The target is a gamma-glutamylcyclotransferase AIG2-like domain-containing protein from Bacillota, possibly just one domain of it.

Target sequence: MKKYYIAYGSNLNLEQMKMRCPDSKLIGTGMLNNYQLLFRSNNRHNAVATVEPCLGEKVPVGIFEISERDEKYLDIYEGFPNLYTKKHMTIHSQNIKDEAMVYVMNDGFDYGIPSQYYLNIIRQGYKDCHLDMKYLDNAVKEISEIVEEMEIKEKYPLGYKDIRP

Its site combines a glutamate-rich helical face (Lys134, Asn138, Lys141, Glu142, Glu145, Ile146, Glu149) with strand residues Gln36 and Glu57 and loop residues Cys54, Leu55, Gly56 and Tyr111.

The starting design is an 86-residue minibinder: DDIEELIALIVLLALYLFIDDDDEYTVDVQSQVTRPGDDPWLGIVITVHMRDGTTRTIRIRVFRRGIRMTLYDHDGYYVRARSIPL

Here is the predicted structure of the unmutated complex.
């Protein structure tokens, strides 16, 4: 039975995806409309990709055909169900009109910065899948500013609140 | 009515923060209240049509504790953002 999987992170890298999922094939690309690419983790400086609803945003994706054993390998890699859970989406991109699975990070992880190593894997994945790098660059710029703001607030919480007129 | 007034005030603030007051422009605004209990609970997208034919996009996420506004240029590149505590 054929299964479809939507990738938006490091599994866009075709060399990595083939190693992890020997039966996998890239069969198309598309956009997750009204989703935002974000990075979260328990370790603020080693965050990994997720997607979350966001009006007007888009996330480029690769669509893979995978086997049942490929999905079991992905579950291990993704730390399903503790780190990521599964959503199912109907897609009509590039002759696909069936259900596809996507991993979405569970609630409770804070924003963080992805490592340069992890980012370089994703950048190569965008090249491999011919995706518009603008979307990745935008997401990285935004998460960097968010984390900077978080760190500023953490640095000044007591001084700012202790100041009285 | 209260939500429409809030959206109008946020849009005016966003235009003040991101668009030069010397520029001529028109705007198109989309908004959506998300599900009860969600955070962010309100999304706003402003498309700004500049006199020279270019556009800017301001994406706004309204959280219970703050507002984050993000500016994109004509080609869709991230320019900068502002976060405003509530």
């Amino acid at each position: 039975m054929k299964k479809y999987y939507i990738a938006y992170g490091s599994n866009l890298n075709l060399e990595q995806m083939k190693m992890r999922c020997p039966d996998s094939k890239l069969i198309g690309t598309g956009m997750l409309n009204n989703y935002q690419l974000l990075f979260r983790s328990n370790n603020r400086h080693n965050a990994v990709a997720t997607v979350e609803p966001c009006l007007g945003e888009k996330v480029p994706v690769g669509i893979f055909e995978i086997s049942e054993r490929d999905e079991k390998y992905l579950d291990i890699y993704e730390g399903f169900p503790n780190l990521y859970t599964k959503k199912h989406m109907t897609i009509h991109s590039q002759n696909i009109k069936d259900e596809a699975m996507v991993y979405v990070m569970n609630d409770g992880f804070d924003y963080g910065i992805p490592s340069q190593y992890y980012l370089n894997i994703i950048r190569q994945g965008y090249k491999d899948c011919h995706l518009d790098m603008k979307y990745l660059d935008n997401a990285v710029k935004e998460i960097s500013e968010i984390v900077e703001e978080m760190e500023i607030k953490e640095k000044y919480p007591l001084g700012y609140k202790d100041i009285r007129p | 009515d209260d939500i429409e007034e809030l959206i109008a005030l946020i849009v005016l603030l966003a235009l003040y923060l991101f668009i030069d007051d010397d520029d001529e422009y028109t705007v198109d605004v989309q908004s959506q209240v998300t599900r009860p209990g969600d955070d962010p609970w309100l999304g706003i997208v402003i498309t700004v049509h500049m006199r020279d034919g270019t556009t800017r996009t301001i994406r706004i996420r309204v959280f219970r504790r703050g507002i984050r506004m993000t500016l994109y240029d004509h080609d869709g590149y991230y320019v900068r953002a502002r976060s405003i505590p509530l």

Each step makes replacements in the parent sequence, meaning the best design so far. All structures and outcomes here are computed predictions, untested by experiment.

## Step 1: R59K and R68F

Problem: How does the variant with R59K and R68F fare against the parent sequence?

Solution: It is predicted to fare far worse. In the parent, binder Arg59 forms a salt bridge with target Glu57, while binder Arg68 pairs with target Glu142, Glu145 and Glu149 and rests against Ile146. The variant cannot be placed reliably. Losing the charge at 68 is a plausible cause, but the replacements are not separated.

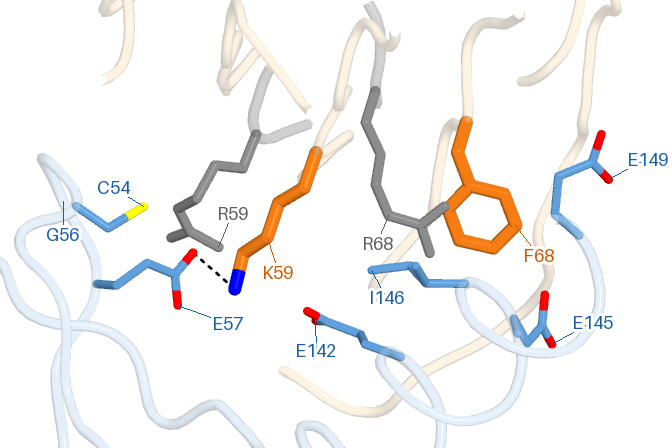
R59K and R68F, with old side chains gray, new ones orange and target residues, including Glu57, Glu142, Glu145 and Glu149, blue. These views use one predicted model apiece and draw its polar contacts as dashes; the text counts only contacts that most of the models share.

## Step 2: G43D

Problem: What's the likely effect of G43D?

Solution: A predicted loss in binding. Gly43, in the binder's second strand, only grazes target Leu55, and the variant has no dependable bound structure. A charged side chain may be unwelcome beside that leucine.

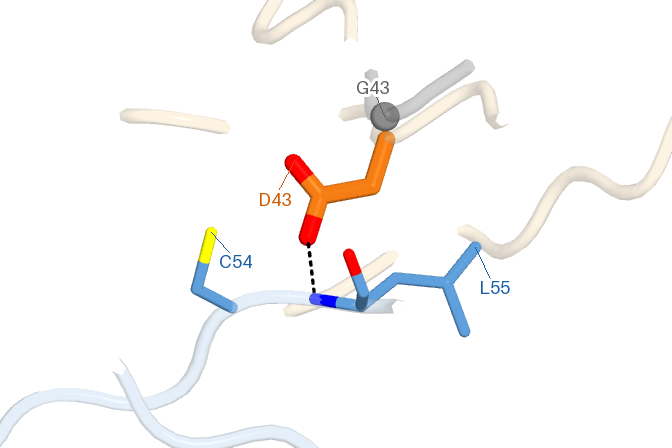
G43D beside target Cys54 and Leu55.

## Step 3: D75P

Problem: Does D75P strengthen, weaken or preserve binding?

Solution: It weakens it greatly, by this prediction. The backbone of binder loop residue Asp75 hydrogen-bonds to target Lys134. With proline, no convincing complex emerges, perhaps because its rigid ring distorts the loop.

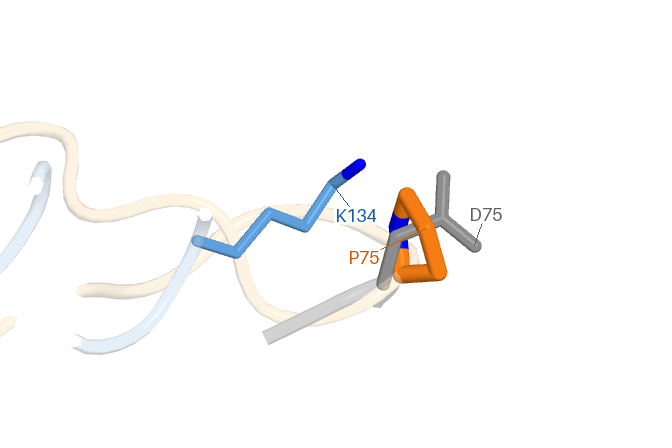
D75P beside target Lys134.

## Step 4: R59E and Y72W

Problem: Is R59E with Y72W positive, negative or null for affinity?

Solution: Strongly negative, as modelled. Target Glu57 takes a salt bridge from binder Arg59 and a hydrogen bond from binder Tyr72 in the parent; the variant's placement is uncertain. Glutamate probably repels Glu57, though the bulky tryptophan may contribute.

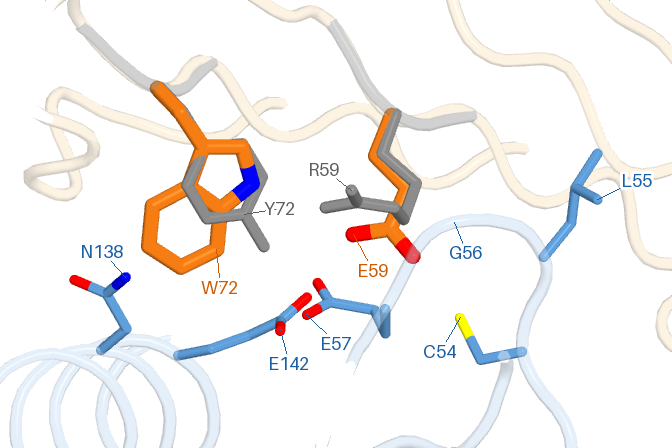
R59E and Y72W laid onto the parent's pose, near target Cys54, Glu57, Asn138 and Glu142.

## Step 5: H74N

Problem: How does H74N compare with the parent sequence?

Solution: It is predicted to fare about equally, and is not kept. Neither residue at this binder loop position makes lasting contact with the target.

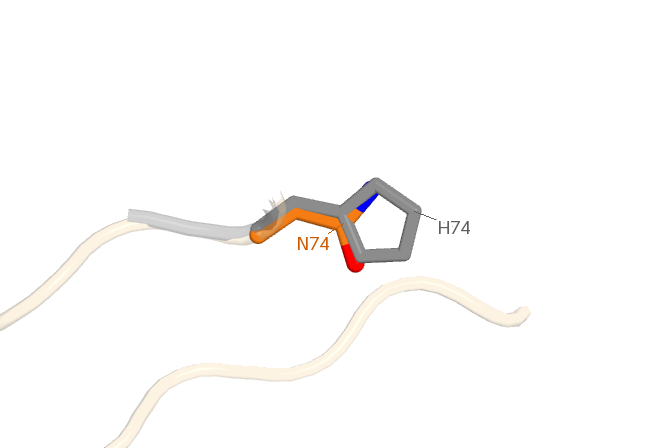
H74N, with no target residue close enough to draw.

## Step 6: R68A and D75E

Problem: What's the likely effect of R68A with D75E?

Solution: A large predicted loss in binding. Alanine cannot reproduce binder Arg68's salt bridges to the target helix, and no reliable complex results. Glutamate at 75 could in principle keep the backbone bond to target Lys134, so suspicion falls on R68A, without proof.

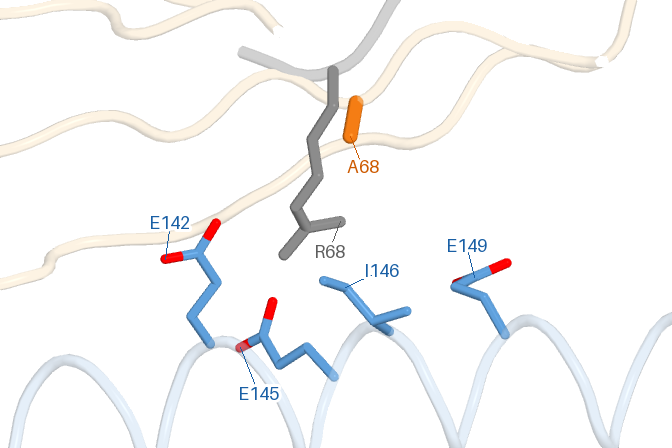
R68A facing target Glu142, Glu145, Ile146 and Glu149.

## Step 7: R68S

Problem: Would you expect R68S to strengthen, weaken or preserve binding?

Solution: It weakens it sharply, by this computed estimate. Replacing binder Arg68 alone leaves the design without a trustworthy placement. Serine presumably lacks the reach and charge to engage the target's clustered glutamates.

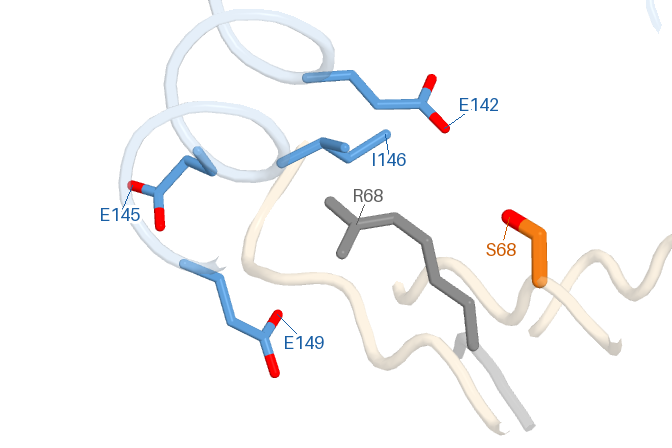
R68S facing target Glu142, Glu145, Ile146 and Glu149.

## Step 8: Y72K

Problem: How would you rate Y72K for affinity: positive, negative or null?

Solution: Positive, as predicted, and it joins the parent sequence. On the binder's fourth strand, Tyr72's hydrogen bond to target Glu57 becomes a salt bridge from lysine. This charge pairing apparently outweighs losing binder Arg68's bridge to target Glu145 and binder Thr70's hydrogen bond to target Glu142.

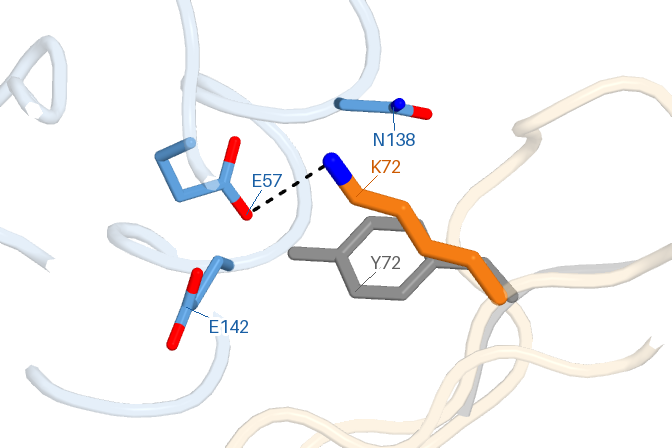
Y72K with target Glu57, Asn138 and Glu142.

## Step 9: Y77N

Problem: How does Y77N fare against the parent sequence?

Solution: It is predicted to fare worse. Binder Tyr77 lies against target Lys134, whereas asparagine only brushes Lys134 and Asn138. Binder Thr70 regains its bond to target Glu142, but binder Tyr78 loses a backbone bond to target Lys141. The ring probably offers Lys134's hydrocarbon chain a better surface.

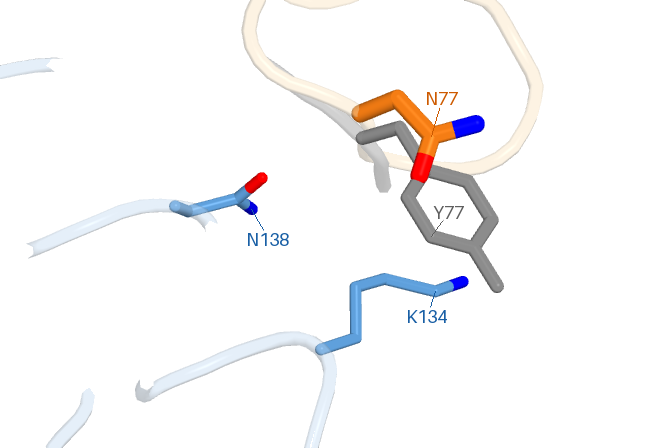
Y77N with target Lys134 and Asn138.

## Step 10: T70L and R82I

Problem: What's the likely effect of T70L with R82I?

Solution: A predicted gain in binding, and both are carried forward. Binder Thr70 scarcely reaches target Glu142, while leucine packs against it, and binder Val79 gains a backbone hydrogen bond to target Lys141. Binder position 82 has no persistent target contact before or after. Better packing at 70 is plausible, but neither replacement is tested alone.

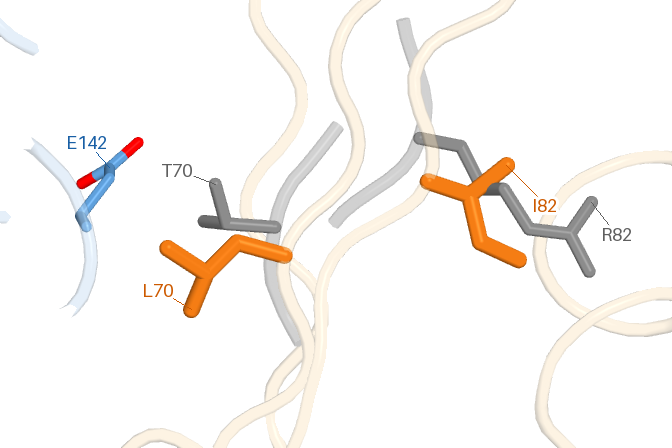
T70L and R82I, with target Glu142.

## Step 11: Y78W

Problem: Does Y78W strengthen, weaken or preserve binding?

Solution: It weakens it greatly, as modelled. Binder Tyr78 lies across target Asn138, Lys141, Glu142 and Glu145, hydrogen-bonding to the last. Tryptophan keeps the backbone bonds but loses that hydrogen bond and packs only against Asn138. Binder Arg68 also loses its contacts with target Glu142 and Ile146, suggesting that the larger ring unsettles the fit along the helix.

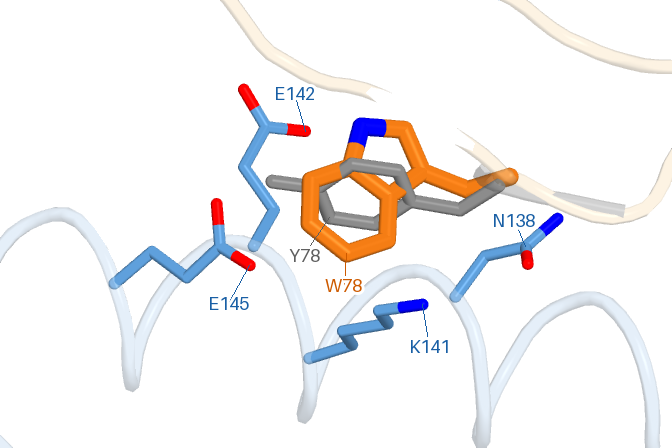
Y78W against target Asn138, Lys141, Glu142 and Glu145.

## Step 12: Q32R and Y78L

Problem: Is Q32R with Y78L positive, negative or null for affinity?

Solution: Strongly negative, by prediction. Binder position 32 only skims the target loop around Leu55 with either residue. Binder Leu78 keeps much of tyrosine's packing but loses all contact with target Glu145. Binder Arg61 also leaves target Cys54, and binder Val79 loses its bond to target Lys141. Y78L seems the likelier cause, though it is not isolated.

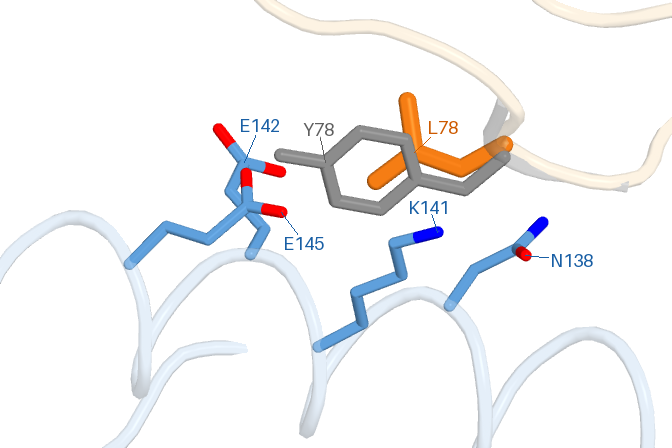
Y78L against target Asn138, Lys141, Glu142 and Glu145.

## Step 13: R61Q

Problem: How does R61Q compare with the parent sequence?

Solution: It is predicted to fare better, and is kept. Like arginine, glutamine on the binder's third strand hydrogen-bonds to target Gln36 and packs against Cys54. Binder Tyr78 and Val79 lose their backbone bonds to target Lys141, so the contacts do not explain the gain.

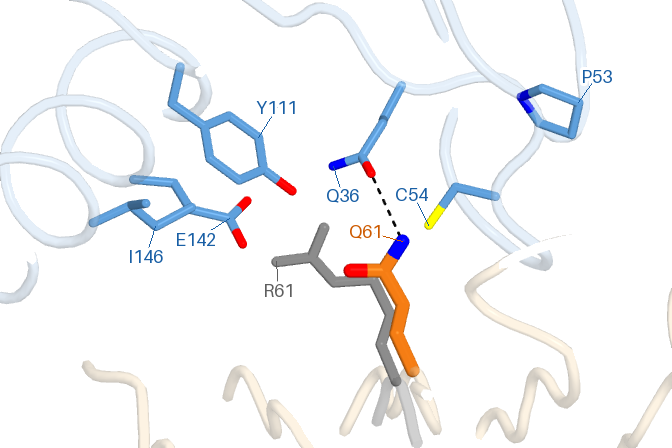
R61Q among target residues including Gln36, Cys54 and Tyr111.

## Step 14: K72F and Y78F

Problem: What's the likely effect of K72F with Y78F?

Solution: A large predicted loss in binding. Binder Phe72 cannot form lysine's salt bridge to target Glu57, and binder Phe78 keeps the packing but not the hydrogen bond to target Glu145. Binder Ala81 gains a backbone bond to Glu145, yet binder Arg59 loses contact with target Cys54 and Glu142, and binder Gln61 its bond to target Gln36. Removing either polar group could be responsible.

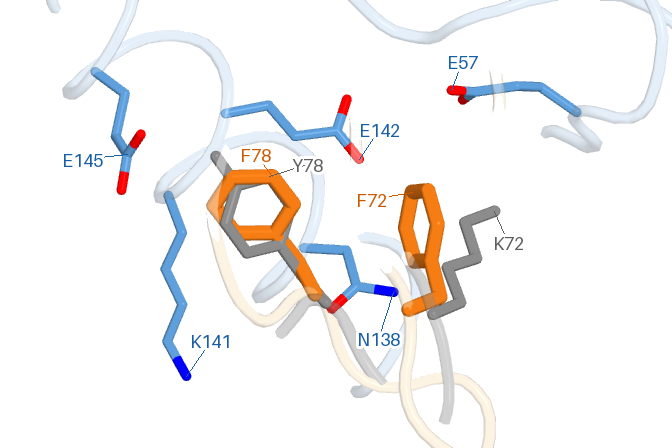
K72F and Y78F with target Glu57, Asn138, Lys141, Glu142 and Glu145.

## Step 15: R68L

Problem: Would you expect R68L to strengthen, weaken or preserve binding?

Solution: It weakens it severely, by this prediction. Binder Arg68 pairs with target Glu142 and Glu149 and touches Ile146, while the variant finds no reliable placement. Leucine might suit Ile146 but, like the other replacements here, lacks the positive charge this patch seems to need.

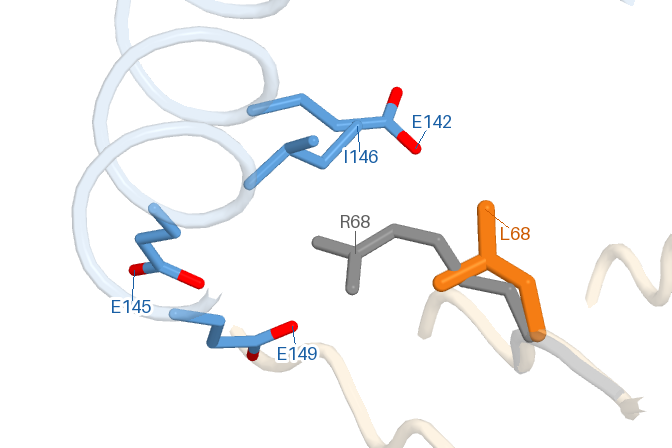
R68L laid onto the parent's pose, near target Glu142, Glu145, Ile146 and Glu149.

## Step 16: R59H

Problem: How would you rate R59H for affinity: positive, negative or null?

Solution: Strongly negative, as computed. Binder Arg59 bridges target Glu57 and Glu142 and rests on Cys54. Histidine retains only Glu57, through packing and a hydrogen bond, and binder Gln61 loses its bond to target Gln36. Shorter and mostly neutral, histidine probably cannot span these glutamates.

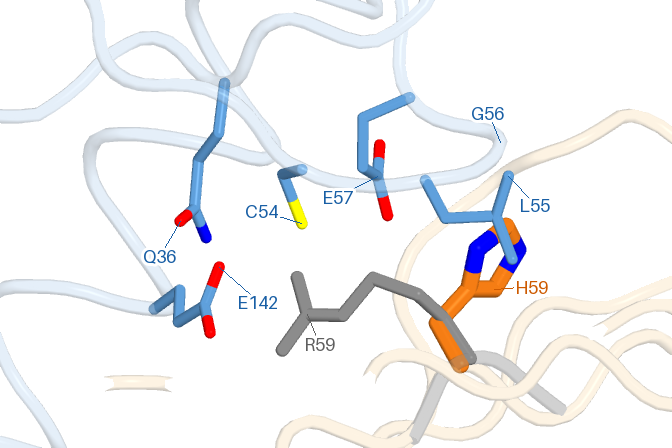
R59H with target Gln36, Cys54, Glu57 and Glu142.

## What the target wants

The best design carries R61Q, T70L, Y72K and R82I: DDIEELIALIVLLALYLFIDDDDEYTVDVQSQVTRPGDDPWLGIVITVHMRDGTTRTIRIQVFRRGIRMLLKDHDGYYVRAISIPL

It is predicted to fare far better than the start, with a confidently modelled interface.

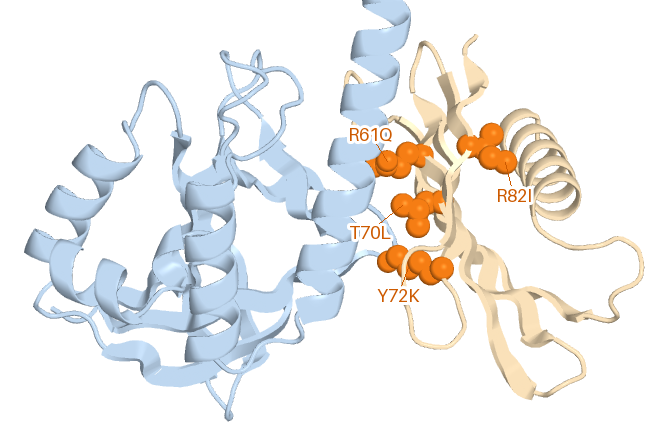
The final complex, with the target pale blue, the binder pale orange and side chains that differ from the start as orange spheres.

The predictions favor long, positive binder side chains facing the target's glutamates: Arg68 for Glu142 and Glu149, Arg59 for Glu57 and Glu142, and Lys72 for Glu57. Along the target helix they favor binder Tyr78, which combines packing with a hydrogen bond to Glu145, and binder Tyr77 against Lys134. Glutamine is preferred to arginine at binder position 61, while Leu70 and Ile82 are supported only as a pair.

They disfavor uncharged residues at binder position 68, histidine at 59, tryptophan at 78, asparagine at 77, an acidic residue at 43 beside target Leu55, and proline at 75, where the binder's loop backbone meets the target helix.